# Mutating an antibody Fv against a DUF4279 protein

Target, a DUF4279 domain-containing protein from Bacteroidota: MIEIDTHKVSLKFFDFDCLPDELTKELGLEPTRTALKGQEYYIGPENKRVKKTWKWNFWEHQITIVKKDFWIGNQIDDYIDQVIKPRQENIKNITSKCQSEFSIVQYLYDGCNPGLHFKSNRLKIIADIGAEIDIDIYVLGSEQIENKKRKNNEPQHNVYQTLLRSGLGIHAARC

Starting antibody Fv, heavy and light variable domains: VH: EVQLEQSGAELMKPGASVKISCKATGYPFTLAYIEWIKQRPGHSLEWIGEIYLGDLQPYYNEKVKGKVTFTADASSNTAYMQLSSLTSEDSAVYYCARTDPNGRYWGQGTTLTVSS VL: DIELTQSPATLSVTPGDSVSLSCRASQSVVFSLHWYQQKSHESPRLLIKYASNLESGIPSRFSGSGSGTDFTLSINSVETEDFGVYFCQQRNRRPYTFGGGTKLDIK

In silico complex, binder last:
Amino acid sequence: MIEIDTHKVSLKFFDFDCLPDELTKELGLEPTRTALKGQEYYIGPENKRVKKTWKWNFWEHQITIVKKDFWIGNQIDDYIDQVIKPRQENIKNITSKCQSEFSIVQYLYDGCNPGLHFKSNRLKIIADIGAEIDIDIYVLGSEQIENKKRKNNEPQHNVYQTLLRSGLGIHAARC
Amino acid sequence: EVQLEQSGAELMKPGASVKISCKATGYPFTLAYIEWIKQRPGHSLEWIGEIYLGDLQPYYNEKVKGKVTFTADASSNTAYMQLSSLTSEDSAVYYCARTDPNGRYWGQGTTLTVSS
Amino acid sequence: DIELTQSPATLSVTPGDSVSLSCRASQSVVFSLHWYQQKSHESPRLLIKYASNLESGIPSRFSGSGSGTDFTLSINSVETEDFGVYFCQQRNRRPYTFGGGTKLDIK
Repeated sequence: MIEIDTHKVSLKFFDFDCLPDELTKELGLEPTRTALKGQEYYIGPENKRVKKTWKWNFWEHQITIVKKDFWIGNQIDDYIDQVIKPRQENIKNITSKCQSEFSIVQYLYDGCNPGLHFKSNRLKIIADIGAEIDIDIYVLGSEQIENKKRKNNEPQHNVYQTLLRSGLGIHAARC
Repeated sequence: EVQLEQSGAELMKPGASVKISCKATGYPFTLAYIEWIKQRPGHSLEWIGEIYLGDLQPYYNEKVKGKVTFTADASSNTAYMQLSSLTSEDSAVYYCARTDPNGRYWGQGTTLTVSS
Repeated sequence: DIELTQSPATLSVTPGDSVSLSCRASQSVVFSLHWYQQKSHESPRLLIKYASNLESGIPSRFSGSGSGTDFTLSINSVETEDFGVYFCQQRNRRPYTFGGGTKLDIK
């Protein structure tokens, strides 16, 4: 299997009282994942699945980029400008009543770190809608990343330890 | 504004293959879905499937699995649908549609006629 | 697959009349029901998203209502440009199926 850097960009809402579908209708934006508080789900491989329960109502719209010829900064800018900005007032209304994150997750194979850059006008948009920014970066070996792609794409808590094992490679490559 | 231009009408013989293109112009959101819809004369619309431009993963309606193949070229903003082993049942107008958070845009349609 | 049943198949009206078109799903699609207009020799045009959200540029005489399995498209005071075929589509579960259509004809 060819391993390619993968980037995920999401708008998330947590701990709201209404049904997730009401957020979909208000935003006019189809979510990629929703959940209800108390809903059960499983993680891990089929022979070691662990049952978990959602702690809150959850709504997420996520884009995934698996192309080497795209600059991730342009895609993040496009997401803010074309998904978030047109919906600012609707998102503000939602976030007045719940928690929200603008989330970036990166799975990087060769220590090639493209960096992240935000112009001040876009940072203002994120702040004005009442969302926090959450960033997870995985600089991982091919087997660990491959297993994670098969296991529902949730980030693992070992990102810090992976970066430490990479050593001086954090600044080694500019893509 | 986003516009979709499809390739022209096709007249094909049974057993052949055909490739229909769908090109987006304007400033489309690059991480969209390209959907394909079939409409036979006097019939409703039939959703064939889609391809996500972010990872180029296709999804096919089970009823057309093995009949169609979706591809896309992000650098040219063009998506393709290939139909194989054509029969008269494949005669229809085929639409592409581009779905992103800001809208759902339709191409003009491509008429395919399969004549024995 | 989720089946959508539209009724009536044909509806003949005079301009100025108000009409309602029905779409019923074989199982719940919650709010993920969308309405299209198709005129002769044209591609479909999106009218309404998520049961009731009017698409930009669509006249306010169009409205939608419903949730779950029963949905209605309403046209208040039909104009001559409104004649054509109307389709509903569910997008709750792949494949994103369409209804059989309702033809709106001049009486």

The site includes the target's helical and loop residues from L19 to E30, the strand I63 to I65 and the loop after it, and the largely helical stretch from Q75 to R87. Numbering is sequential along each chain, and binder residues are labelled heavy or light. All structures and binding changes are computational predictions, not observations.

## Step 1: heavy L31N + heavy N102D + light N53Q

These mutations alter CDR-H1, CDR-H3 and CDR-L2. The starting design has no reliable pose, so the old residues have no known partners. The variant is predicted to underperform the start and is set aside. Its placement is also uncertain, and no single mutation can be blamed.

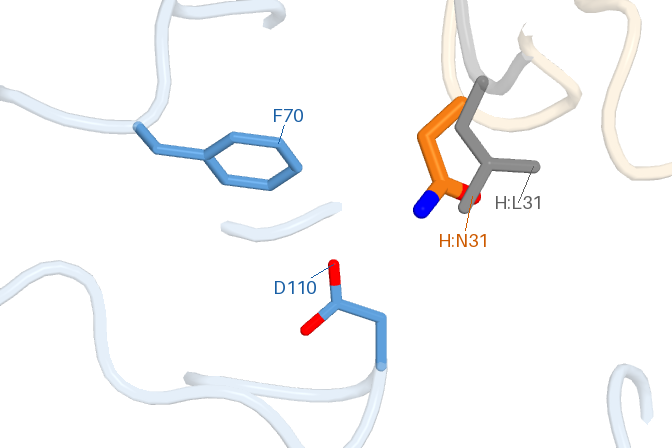
Heavy L31N near target F70 and D110, with the old binder overlaid on the new pose (old side chain gray, new orange, target blue). Dashes in these pictures mark polar contacts in a single prediction; only those that persist from model to model count as bonds in the text.

## Step 2: heavy L31Y + light V30I + light N53Q

Heavy L31 and light V30, in CDR-H1 and CDR-L1, grow larger, and light N53 again lengthens. The modeled complex suggests looser binding, so the start stays. With the pose still unsettled, contacts offer no explanation.

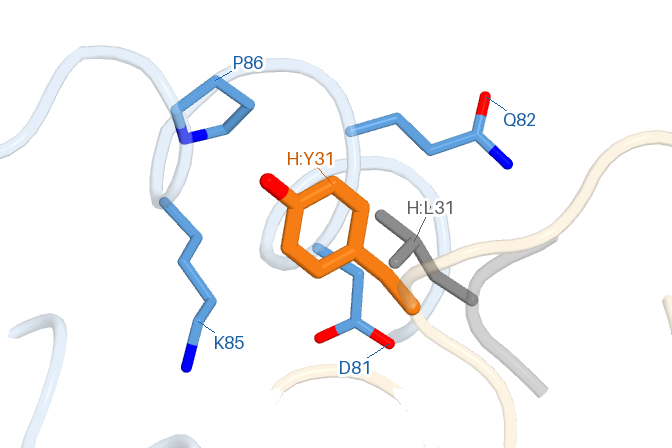
Heavy L31Y near target D81, Q82, K85 and P86, with the old binder overlaid on the new pose.

## Step 3: heavy L53S

A CDR-H2 leucine with no assignable contacts becomes a small, polar serine. Against the start, this is predicted to leave a poorer binder, and leucine stays. No dependable pose emerges to show why.

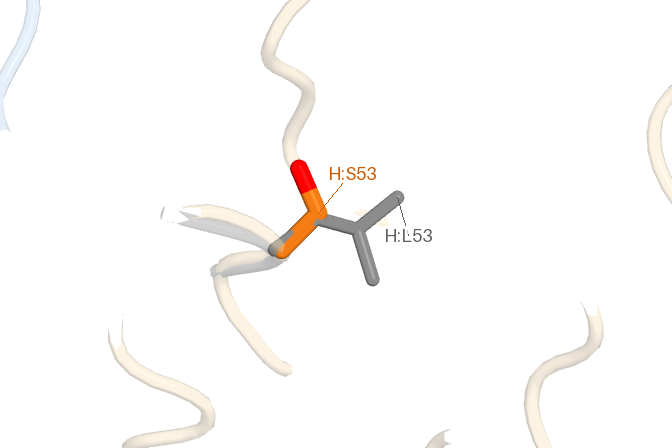
Heavy L53S, with the old binder overlaid on the new pose and no target residue close enough to draw.

## Step 4: light Y50S

This mutation removes an aromatic ring from CDR-L2, its partners likewise unknown. With serine here, the target is expected to find the Fv a looser partner. The pose remains unresolved, and tyrosine is retained.

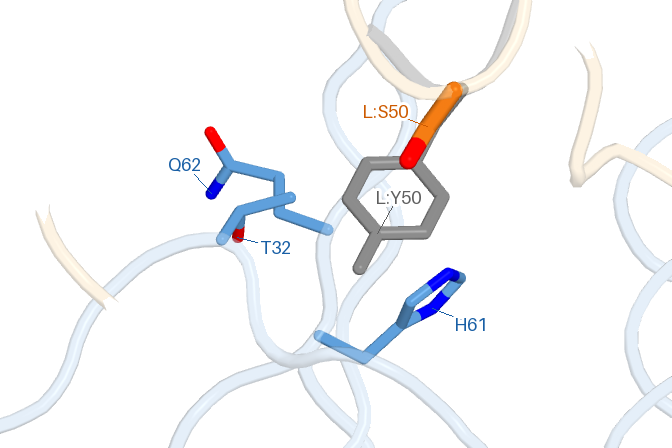
Light Y50S near target T32, H61 and Q62, with the old binder overlaid on the new pose.

## Step 5: light S52D

A CDR-L2 serine without defined contacts becomes a negatively charged aspartate. This variant is predicted to outperform the start and becomes the best design so far. A credible pose appears, with light D52 forming a salt bridge to target K25. The charge pair plausibly helps fix the Fv in one orientation.

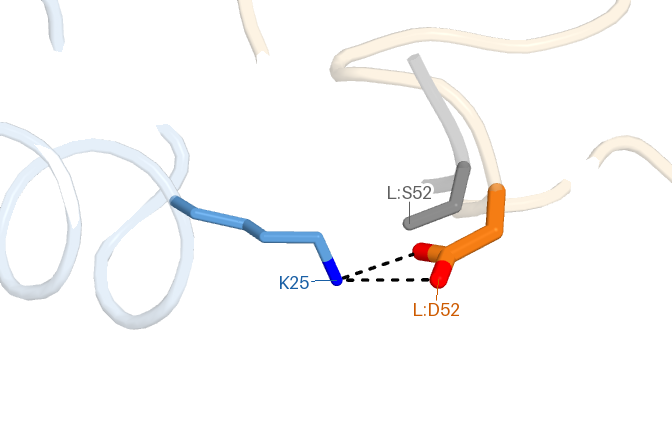
Light S52D with target K25.

## Step 6: heavy Y52L

Heavy Y52, in CDR-H2, rests against target T64 and hydrogen bonds to its backbone. Modeling suggests that leucine greatly loosens binding, so tyrosine stays. The pose becomes uncertain. Leucine has neither a ring nor a hydroxyl, and probably cannot hold the target strand in the same way.

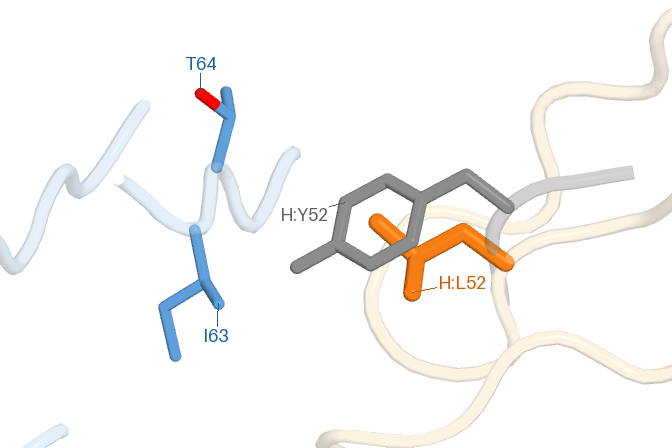
Heavy Y52L with target I63 and T64.

## Step 7: light Y50E

In the current pose, light Y50 lies against target G28 and hydrogen bonds to target E30. Glutamate is predicted to make a much poorer binder and is rejected. No reliable pose survives. Losing the ring probably costs packing, and a negative charge near target E30 may add repulsion.

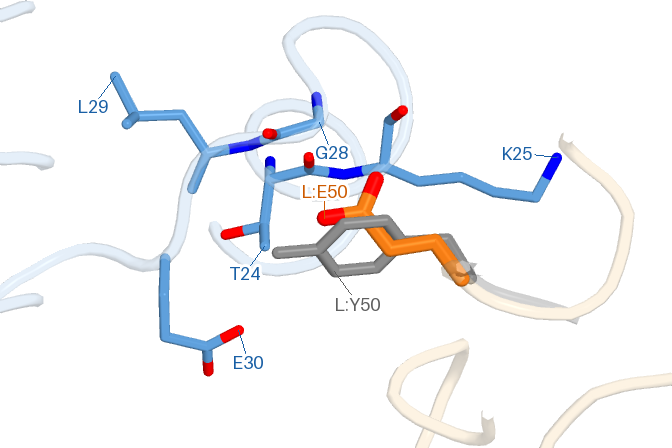
Light Y50E, overlaid on the earlier pose, with target T24, K25, G28, L29 and E30.

## Step 8: light F31W

Light F31, in CDR-L1, packs against target K25. With tryptophan, the target is expected to find the Fv about as tight a partner as before, and phenylalanine is kept. The larger ring reaches target D21 and E22 as well as K25. There is evidently room for it, but broader contact brings no clear predicted gain.

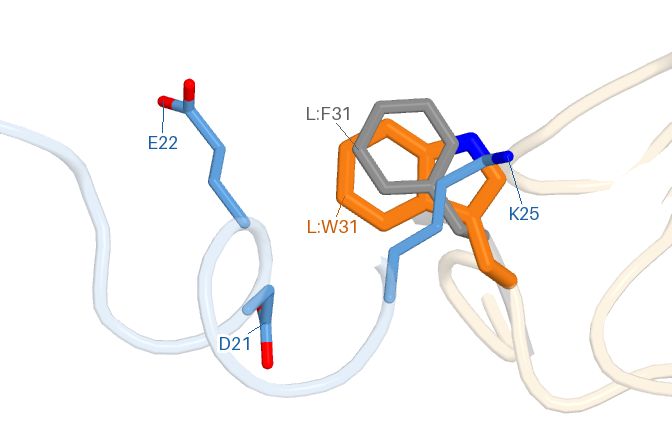
Light F31W with target D21, E22 and K25.

## Step 9: light Y50R

The tyrosine touching target G28 and E30 now becomes a positively charged arginine. This variant is predicted to underperform the best design so far and is dropped. Its placement is uncertain. Serine, glutamate and arginine all fall short here, suggesting that the flat aromatic side chain matters more than any charge.

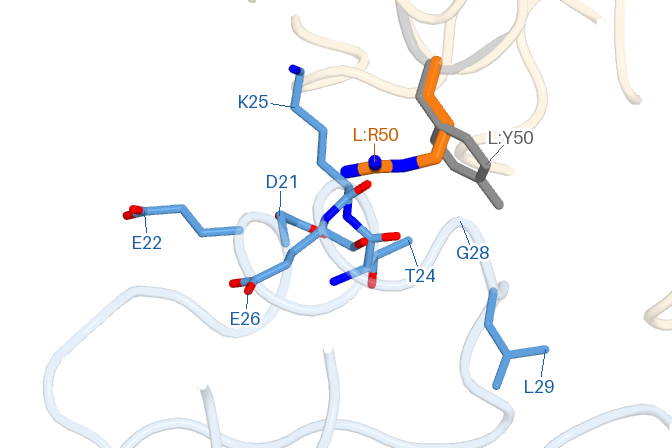
Light Y50R, overlaid on the earlier pose, with nearby target residues including T24, K25, G28 and L29.

## Step 10: heavy Y33K

Heavy Y33, in CDR-H1, makes no consistent contact with the target. The modeled complex suggests that lysine tightens binding greatly, and it is carried forward.

Heavy K33 forms a salt bridge with target E30. Heavy L31 gains packing on target Y79, and heavy D55 settles against target T64 with a backbone-to-backbone hydrogen bond, although heavy N102 loses its bonds to target Q82 and R87. The likely benefit is a new charge pair together with a closer fit along the strand.

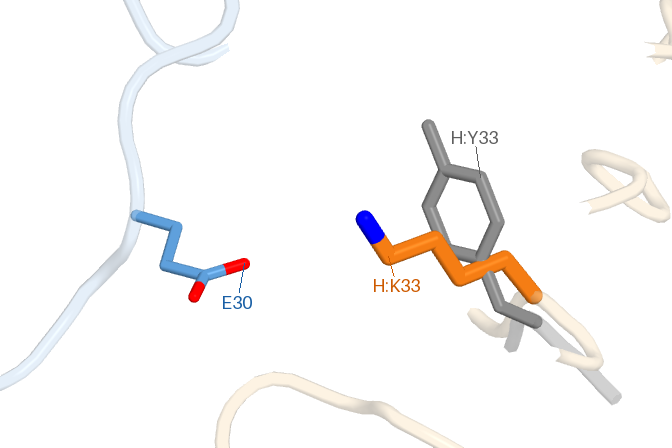
Heavy Y33K with target E30.

## Step 11: heavy P28H + heavy D100E + light Y96K

Heavy P28, in CDR-H1, packs against target D78 and Q82. Heavy D100 in CDR-H3 and light Y96 in CDR-L3 have no steady partners. Together the mutations are predicted to make a better binder, and all are kept.

Heavy H28 preserves the packing and adds a hydrogen bond to target D78. Light K96 forms a salt bridge with target E30, while heavy E100 makes no lasting contact. Heavy N102 regains its bonds and light N92 bonds to target D21, but heavy R104 loses its bridge to target E30, and heavy Y27 and P101 lose some packing. The histidine and lysine are plausible contributors, though neither is tested alone.

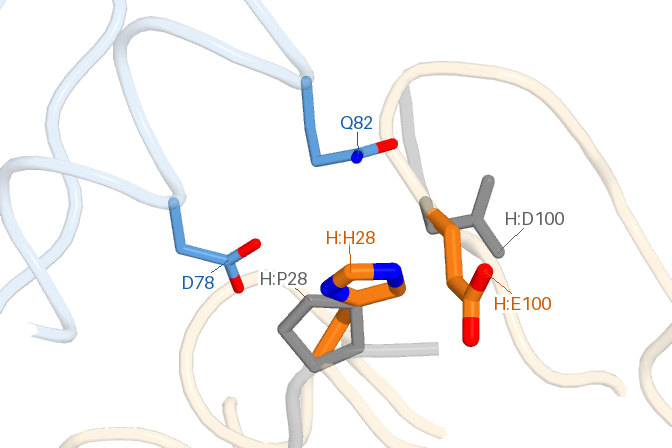
Heavy P28H + heavy D100E with target D78 and Q82.

## Step 12: light F31Y + light D52R + light N53K

Light F31 now covers target D21, E22 and K25. Light D52 pairs with that lysine, and light N53 only grazes it. The target is expected to find this variant a far looser partner, so it is discarded. No dependable pose remains. Replacing the salt bridge with positive charges near target K25 is a likely cause, but the effects cannot be separated.

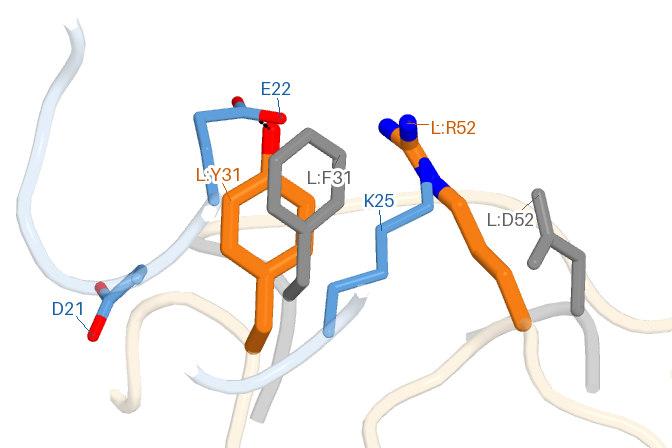
Light F31Y + light D52R with target D21, E22 and K25.

## Step 13: heavy T30V + heavy N102F + light D52E

Heavy T30, in CDR-H1, packs against target I65, F70 and Q75 and hydrogen bonds to the last. Heavy N102 bonds to target Q82 and R87, and light D52 pairs with target K25. The variant is predicted to fall far short of the best design so far and is not kept.

Heavy V30 retains only packing on target Q75, and heavy F102 lies against target E30 instead. Heavy H28 and P101 also lose contacts. Light E52 preserves the salt bridge, so suspicion falls on the heavy mutations, which remove hydrogen-bonding groups, without singling out either.

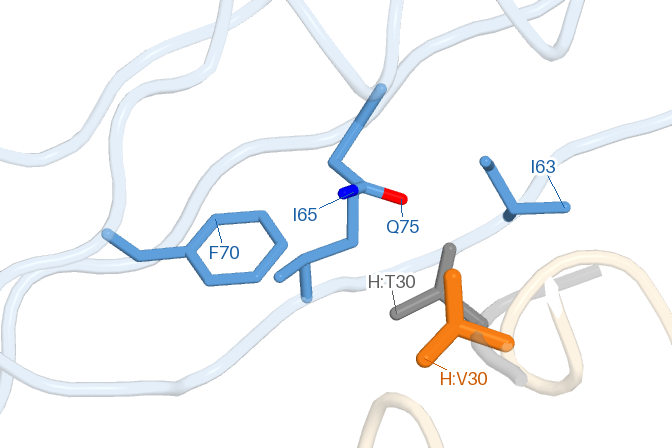
Heavy T30V with target I63, I65, F70 and Q75.

## Step 14: heavy F29N

Heavy F29, in CDR-H1, packs against target F70. Modeling suggests that asparagine greatly loosens binding, so phenylalanine stays. Heavy N29 finds no steady partner, the pose shifts, and heavy H28 loses target D78 and Q82. The ring probably both supplies hydrophobic contact and positions its loop.

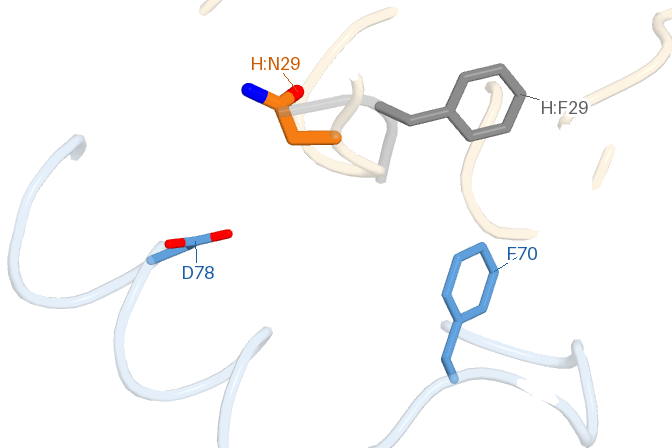
Heavy F29N with target F70 and D78.

## Step 15: heavy P101S

Heavy P101, in CDR-H3, packs against target V83, and its backbone hydrogen bonds to target R87. Serine is predicted to leave a poorer binder and is rejected. It touches target P86 instead. Heavy Y27 and F29 gain contacts with target Q82 and I63 respectively, but heavy H28 loses its hold. Proline's rigidity may keep the loop correctly seated.

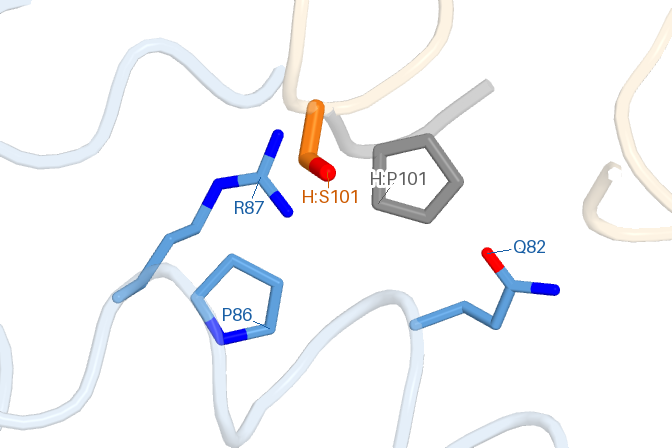
Heavy P101S near target Q82, P86 and R87, with the old binder overlaid on the new pose.

## Step 16: light F31Q

The ring covering target D21, E22 and K25 becomes a flexible, polar glutamine. The target is expected to find this a much looser partner, and phenylalanine stays. The Fv adopts a different pose, with light Q31 against target I63 and bonded to the backbone of target T64. Since tryptophan is tolerated, an aromatic face seems important for holding the earlier orientation.

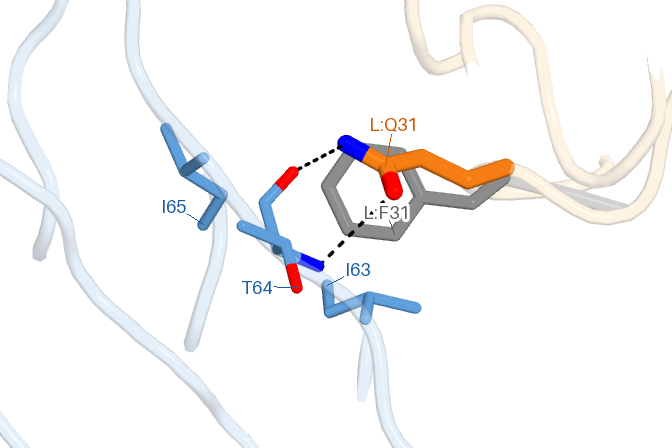
Light F31Q near target I63, T64 and I65, with the old binder overlaid on the new pose.

## Step 17: light D52W

The aspartate paired with target K25 becomes a bulky, uncharged tryptophan. This variant is predicted to bind far more weakly than the best design so far and is dropped. Its pose is unreliable, consistent with the salt bridge acting as an anchor.

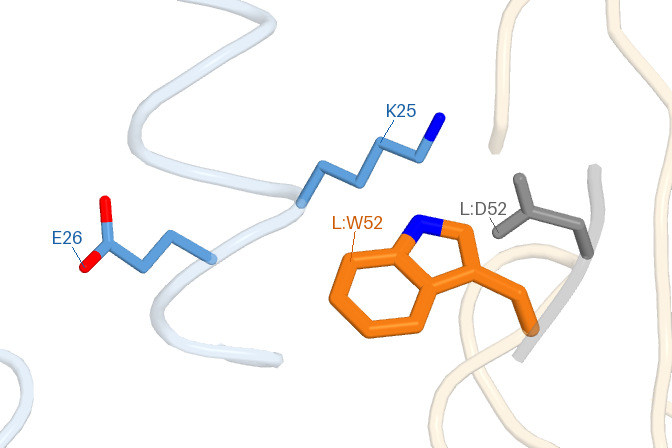
Light D52W with target K25 and E26.

## What the target wants from a binder

The best design comes from step 11 and carries heavy P28H + heavy Y33K + heavy D100E + light S52D + light Y96K. It has a confidently modeled interface and is predicted to bind far better than the start.

Final sequence: VH: EVQLEQSGAELMKPGASVKISCKATGYHFTLAKIEWIKQRPGHSLEWIGEIYLGDLQPYYNEKVKGKVTFTADASSNTAYMQLSSLTSEDSAVYYCARTEPNGRYWGQGTTLTVSS VL: DIELTQSPATLSVTPGDSVSLSCRASQSVVFSLHWYQQKSHESPRLLIKYADNLESGIPSRFSGSGSGTDFTLSINSVETEDFGVYFCQQRNRRPKTFGGGTKLDIK

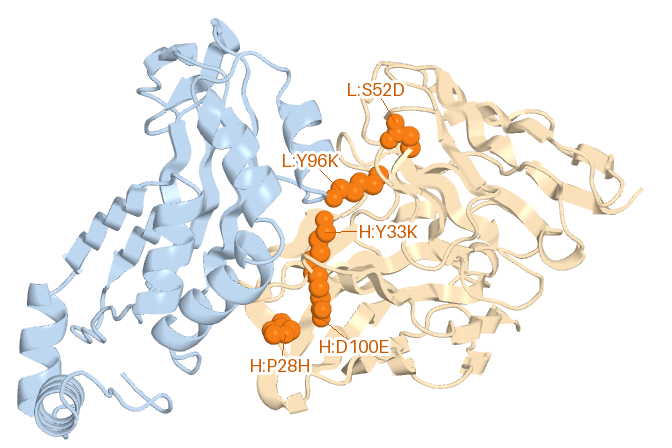
The final complex, with the target pale blue, the binder pale orange and side chains that differ from the start as orange spheres.

The predictions favor complementary charges at target K25 and E30. Target K25 takes an acid at light position 52, while target E30 is met by heavy K33, light R91 and light K96. Between these target residues and along the adjoining helix, aromatic rings are preferred: tyrosine at light position 50, and phenylalanine or tryptophan at light position 31.

The heavy chain supplies mixed packing and hydrogen bonding. Heavy F29, T30 and L31 cover a patch including target I63, I65, F70 and Y79, while heavy H28, T30 and N102 provide polar groups for target D78, Q75, Q82 and R87. Heavy P101 fits against target V83, and the backbones of heavy G54 and D55 pair with target V66 and T64. Tyrosine is also preferred over leucine at heavy position 52, although it makes no steady contact in the final model.

The predictions argue against giving up the acid facing target K25, replacing the contacting phenylalanines or light Y50 with non-aromatic polar residues, or relaxing the CDR-H3 proline. More tentatively, they discourage hydrophobic replacements for the heavy chain's hydrogen-bonding side chains.